Q: What chemical problem does this site pose for a nanobody?

A: The target is a restriction endonuclease from Actinomycetes, possibly just one domain of it. The site is mostly helical, with hydrophobic side chains set among charged ones, so a binder must cover greasy surface without stranding charges. The structures here are computed rather than measured, as is every verdict on whether a change strengthens, weakens or maintains binding.

Q: The target sequence is: MRPNTHTVLYDPHGYFGAELPLDRVPYERLITAVLSWTDPATLPPHDYEQIALQLTGHARAVATDVRHHTDLLDDKSGPRALAEIILAEAQRRLDASHKGTLACVQNRARLVRALYERLDRLQPAPGDRTA

The starting nanobody is: QVQLVESGGGLVQAGGSLRLSCAASGFTDNVNLTHWYRQAPGKEREWVAAIANVDDKTHYADSVKGRFTISRDNAKNTVYLQMNSLKPEDTAVYYCNVVAILDDMELPTYWGQGTQVTVSS

Predicted starting complex, target first:
């Protein structure tokens, strides 16, 4: 029985992340930091696992937003087809077991970044104004 | 160096058929989506069809569904567009477009130079 960490980490659908709609800036800072790391020994595996789980939950929340905007696109269009293959690939990667490694954390970070880039292309977000 | 080369365009009577090819070179084995687009003079570029390399799932614009078939030959790194029952409205330059999903989630996009299809009435 290992309830404390299991309970905290059991958000495979991103329910808590979905309740934090303007959460983007802290995650972009985390992504920037994670992608700057080069030494796998920077953190122990347990800490990498925690970060991977947080990024997984956030990626699922962003993917939900991308899905909502994708569903508004003409279902017979190139942009719809592209968004759907991106979402399918993201789902495959998020459903794979994550590991407590720097490589896994960095792959999750890149996935979150790619999903935000897709979301921005599907809507005229405030980020377009500050580019 | 990634390149896409379209071929198979030409002049054909209404009701006829053509098969376009999009030959890819320089690609690595990544998930990708290949599109065909077309652009008639004075009109905006129009999406026509797409095929994913992971599961060969196909997508068609309503204007071509039932007449056009997109397919791929993995061994030749080539995507085809079989165009049957051609109409004068299908006259356009046809472009191949590929979006790849790299391991690092970069999404490079490549375009061919286009091939002319002309359907006479």

Numbering runs sequentially along each chain, with no antibody scheme. What does the binder substitution pair D55N+D103W do?

A: D55 in CDR2 has no steady target contact, while D103 in CDR3 hydrogen-bonds through its backbone to target R93. The variant gives a predicted gain and becomes the running best. W103 keeps that bond and packs against target R110, plausibly because a flat ring suits arginine. N55 makes no lasting contact, but binder K57 gains a salt bridge to target E84. Neither substitution can be credited alone.

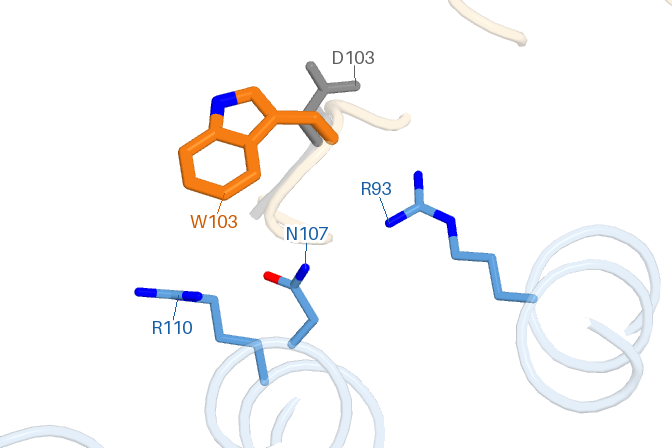
D103W is shown near target R93, N107 and R110, with the old side chain gray, the new one orange and target residues blue. These views use one predicted model apiece and draw its polar contacts as dashes; only those that persist from model to model count as bonds in the text.

Q: What about H59Y+A100L?

A: H59 in CDR2 rests on target A81; A100 in CDR3 has no steady contact. Predicted binding is improved, and both substitutions are carried forward. Y59 keeps A81 and adds packing and a hydrogen bond with target E84, while L100 stays off the target. Tyrosine's reach and hydroxyl may outweigh the packing lost at binder V31, V99 and I101, though L100 could contribute indirectly.

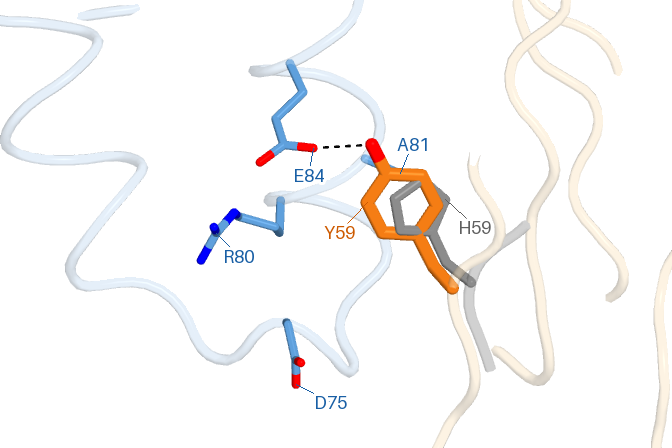
H59Y is shown with target D75, R80, A81 and E84.

Q: And L33A+Y59M?

A: L33 in CDR1 covers target A81, L82 and I85, and Y59 engages A81 and E84. The predicted loss is large, with no reliable binding pose. Alanine probably leaves the hydrophobic patch underfilled, and methionine lacks the hydroxyl, but their effects cannot be separated.

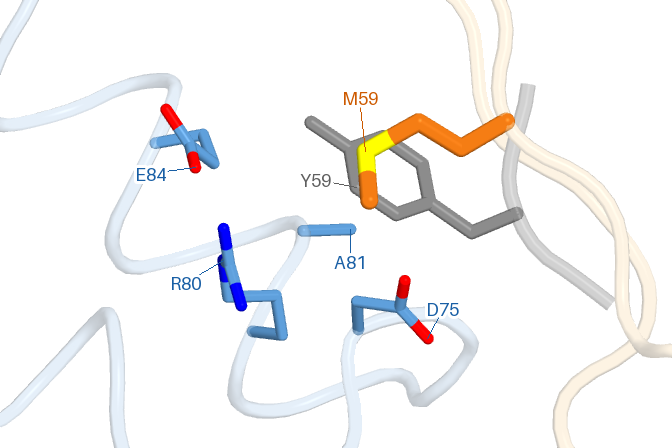
Y59M is shown with target D75, R80, A81 and E84.

Q: What happens with P108A?

A: P108 in CDR3 makes no lasting target contact. The substitution is predicted to improve binding and joins the running best. A108 also stays clear of the target, but binder I101 regains target I86 and binder K65 packs against target K76. Binder E106 comes near the like-charged target E117. Removing proline's backbone constraint may let the loop settle better, though the contacts do not establish this.

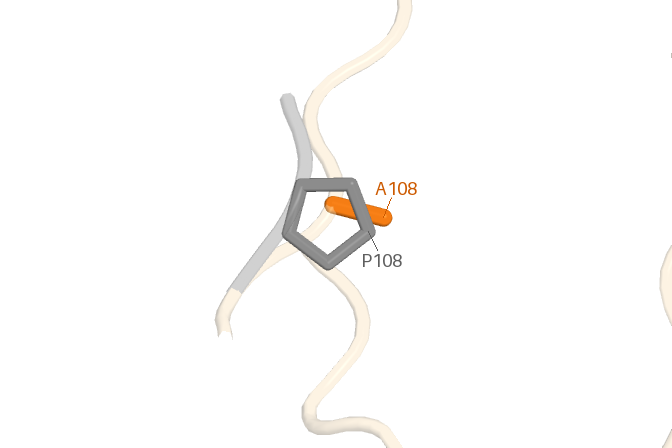
P108A is shown with no target residue close enough to draw.

Q: How does L102K+L107A fare?

A: Both lie in CDR3: the L102 backbone hydrogen-bonds to target R93, and L107 packs against target L82 and I86. Predicted binding is sharply reduced. K102 retains the backbone bond, but A107 loses its contacts and binder I101 leaves I86. Lost hydrophobic coverage is a likely cause, though a lysine near R93 may also cost something.

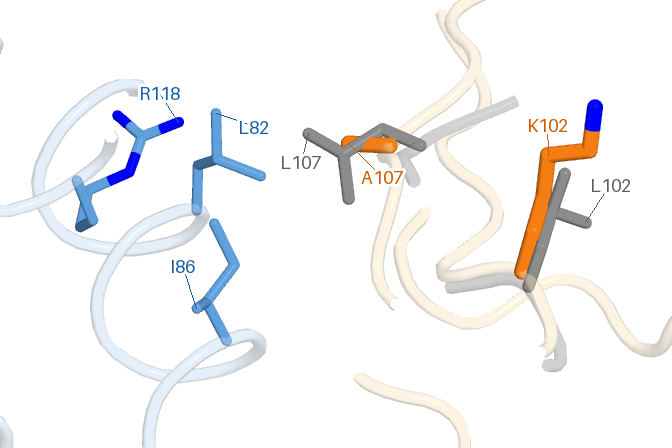
L107A and L102K are shown with target L82, I86 and R118.

Q: What does M105V do?

A: M105 in CDR3 lies against target R93, L111 and A114. Valine brings a large predicted loss. It touches R93, R110 and L111 but misses A114, and binder W103 loses its packing on R110. A short, branched side chain apparently cannot reproduce methionine's flexible reach.

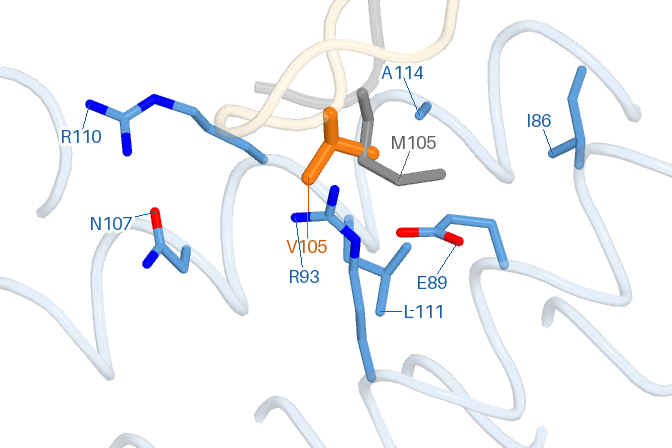
M105V is shown with target I86, E89, R93, N107, R110, L111 and A114.

Q: And I101M+L107V?

A: I101 in CDR3 contacts target I85, I86 and E89, and L107 covers L82 and I86. The pair is predicted to impair binding severely. M101 gives up I85, and V107 only grazes L82, I86 and R118. Binder L102 loses its bond to R93, and Y59 its packing on E84. Despite new contacts at binder V99 and M105, the loop seems to fit less well, so hydrophobicity alone appears insufficient.

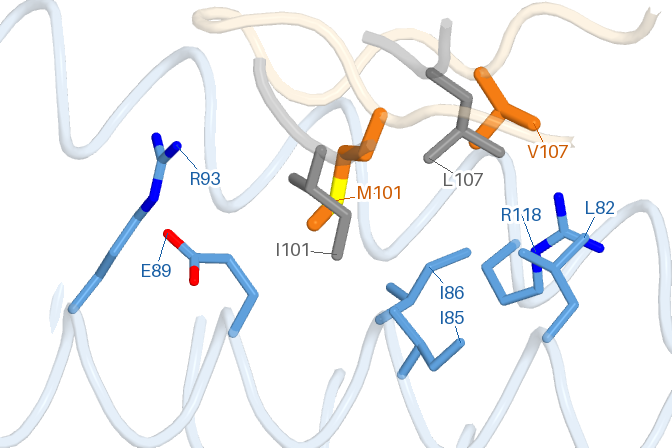
I101M and L107V are shown with target L82, I85, I86, E89, R93 and R118.

Q: What about L107Y?

A: The leucine sits against target L82 and I86. Predicted binding is reduced. Tyrosine keeps both contacts and adds a hydrogen bond to target R118, so the contacts do not explain the loss. Perhaps the ring fits less comfortably than leucine.

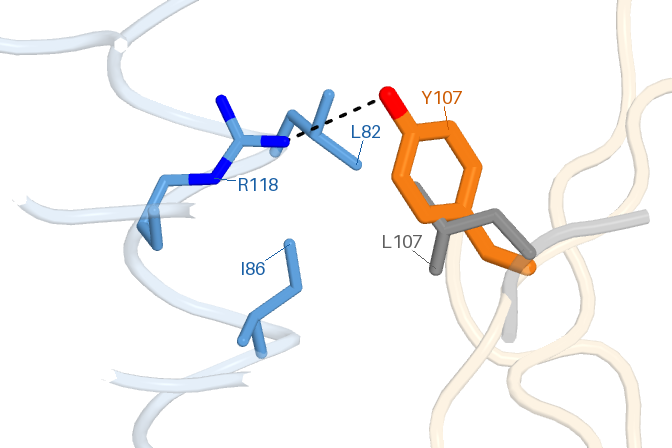
L107Y is shown with target L82, I86 and R118.

Q: How does Y59D+W103D compare with the running best?

A: Y59 engages target A81 and E84, while W103 packs on R110 and bonds through its backbone to R93. The result is a large predicted loss. D59 trades its contacts for a salt bridge with target K76, and D103 keeps only the backbone bond. Charge complementarity apparently does not make up for removing both rings.

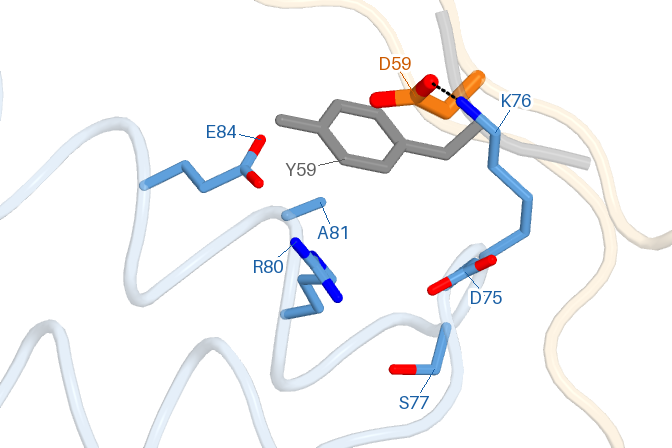
Y59D is shown with target D75, K76, S77, R80, A81 and E84.

Q: And D104V+L107F?

A: D104 in CDR3 brushes target R93 and R110; L107 packs on L82 and I86. Predicted binding is greatly reduced. V104 only skims target N107 and R110, F107 keeps I86 but loses L82, and binder Y59 shifts its packing from E84 to K76. The ring may fit poorly, or the aspartate's charge may be missed beside the arginines.

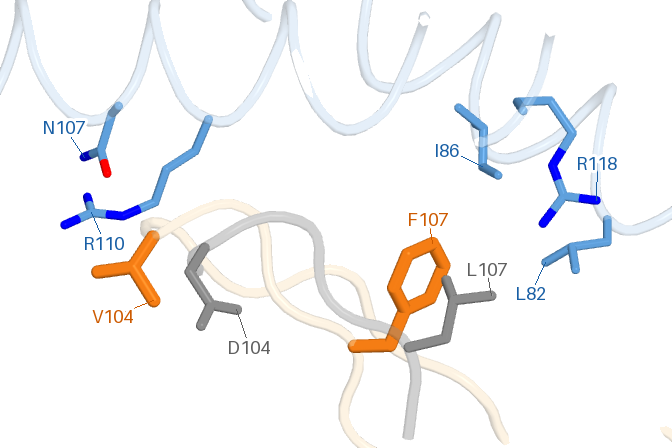
L107F and D104V are shown with target L82, I86, N107, R110 and R118.

Q: What does N32I+A52L do?

A: N32 in CDR1 and A52 in CDR2 each make only glancing contact with target I85. The predicted loss is severe, and no dependable pose emerges. The added bulk may crowd the interface or distort the loops.

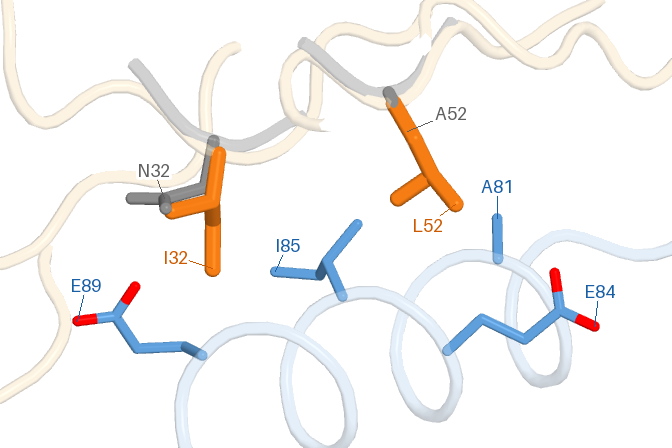
N32I and A52L are shown with target A81, E84, I85 and E89, the variant laid onto the earlier design's pose.

Q: And N32I by itself?

A: This replaces only the asparagine at the edge of target I85. It too is predicted to impair binding heavily, leaving the pose uncertain. N32I therefore suffices for such a loss, while the effect of A52L remains unknown. The slight original contact explains little; a branched hydrophobic residue may upset the shape of CDR1.

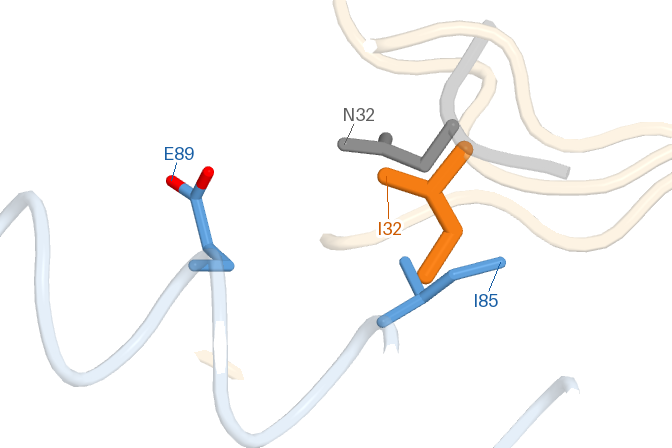
N32I is shown with target I85 and E89.

Q: What about L33F?

A: L33 spans target A81, L82 and I85. A large predicted loss follows, without a trustworthy pose. Phenylalanine is also hydrophobic, but its rigid ring may not fit the space leucine occupies.

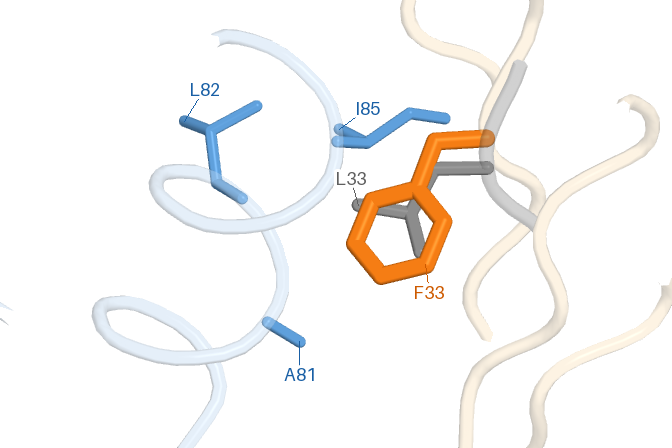
L33F is shown with target A81, L82 and I85.

Q: How does N32D fare?

A: N32 just grazes target I85. Predicted binding is essentially unchanged, and the running best keeps asparagine. D32 makes the same light contact. Aspartate closely matches asparagine in shape, suggesting that a compact polar residue suits this position even when charged.

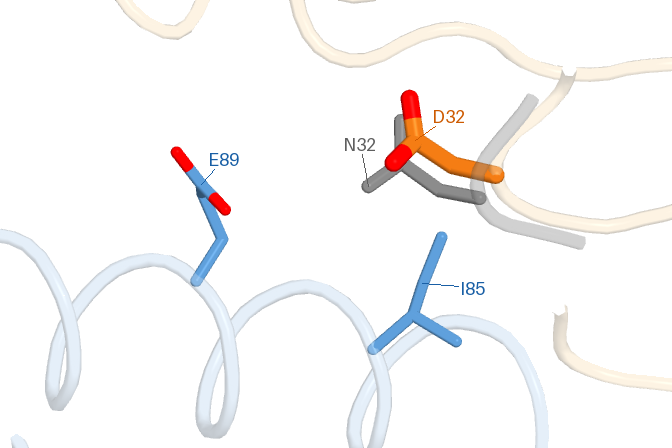
N32D is shown with target I85 and E89.

Q: And W103Q+M105Y?

A: W103 contacts target R93 and R110, and M105 packs against R93, L111 and A114. Together the substitutions give a large predicted loss. Q103 keeps the backbone bond but loses R110. Y105 retains methionine's contacts, adds packing on I86, E89 and A90, and hydrogen-bonds to the backbone of I86 and A90. That richer network does not explain the outcome; losing tryptophan or accommodating tyrosine may cost more than it supplies.

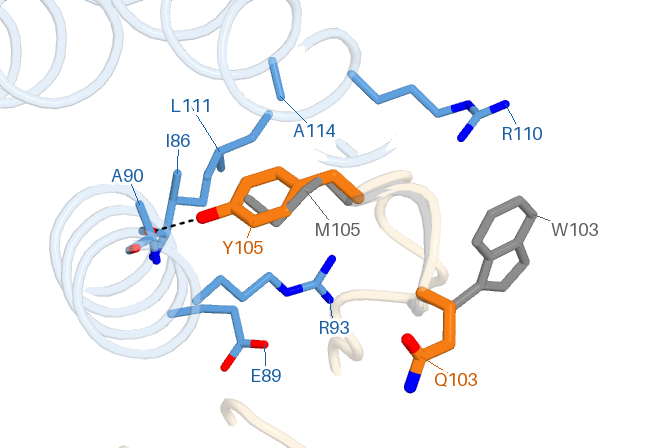
M105Y and W103Q are shown with target I86, E89, A90, R93, R110, L111 and A114.

Q: What happens with N32G+L33S?

A: N32 brushes target I85, while L33 covers A81, L82 and I85. Predicted binding is reduced. G32 still skims I85, and S33 packs on I85 alone. Binder W47, A52 and V54 gain contacts, but I101 loses I85 and I86, and L107 loses L82. The binder appears to resettle, only partly compensating for the missing leucine.

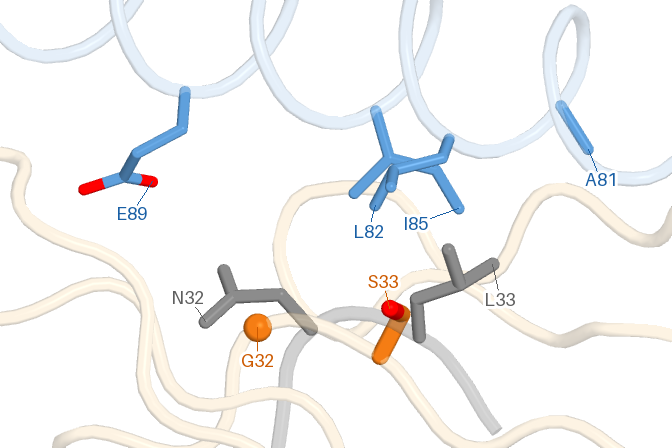
L33S and N32G are shown with target A81, L82, I85 and E89.

Q: And L33W?

A: The leucine fills the space over target A81, L82 and I85. Tryptophan is predicted to impair binding greatly, and no pose is convincing. It is probably too bulky, consistent with the phenylalanine result.

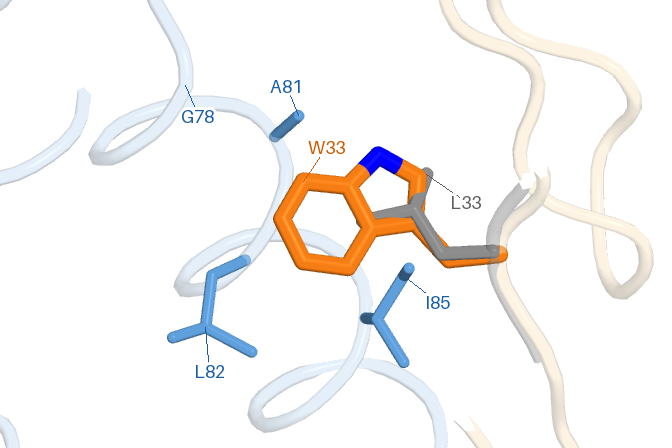
L33W is shown with target G78, A81, L82 and I85.

Q: Which design is best overall?

A: The one carrying D55N+H59Y+A100L+D103W+P108A. It shows a large predicted gain over the start, and its modelled interface is confident.

Its sequence is: QVQLVESGGGLVQAGGSLRLSCAASGFTDNVNLTHWYRQAPGKEREWVAAIANVNDKTYYADSVKGRFTISRDNAKNTVYLQMNSLKPEDTAVYYCNVVLILWDMELATYWGQGTQVTVSS

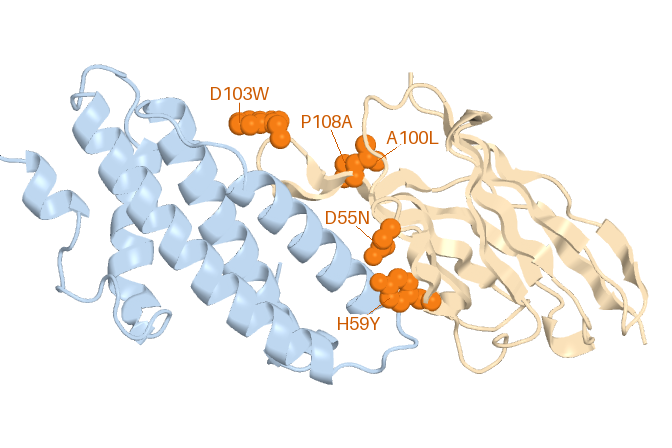
The whole final complex is shown with the target pale blue, the binder pale orange and side chains that differ from the start as orange spheres.

Q: What does this target want from a binder?

A: The predictions favor closely fitted aliphatic side chains over the target's A81, L82, I85 and I86, supplied by binder L33, I101 and L107, with a flexible M105 reaching target L111 and A114. At the charged rim they favor Y59 against target E84 and W103 against target R110, although neither was changed in isolation.

Supporting these, binder H35 and W47 lie over target G78, K57 and D62 form salt bridges with target E84 and K76, and the backbone at binder 102 and 103 bonds to target R93. Binder position 32 suits a compact polar residue, and 108 does better with alanine than proline.

The predictions argue against rings at binder 33 and 107, isoleucine at 32 and valine at 105. Variants that shrink 33 or 107 also fare poorly, though always alongside another substitution. An extra hydrogen bond or salt bridge is no guarantee of a predicted gain when it means replacing a side chain that already fits.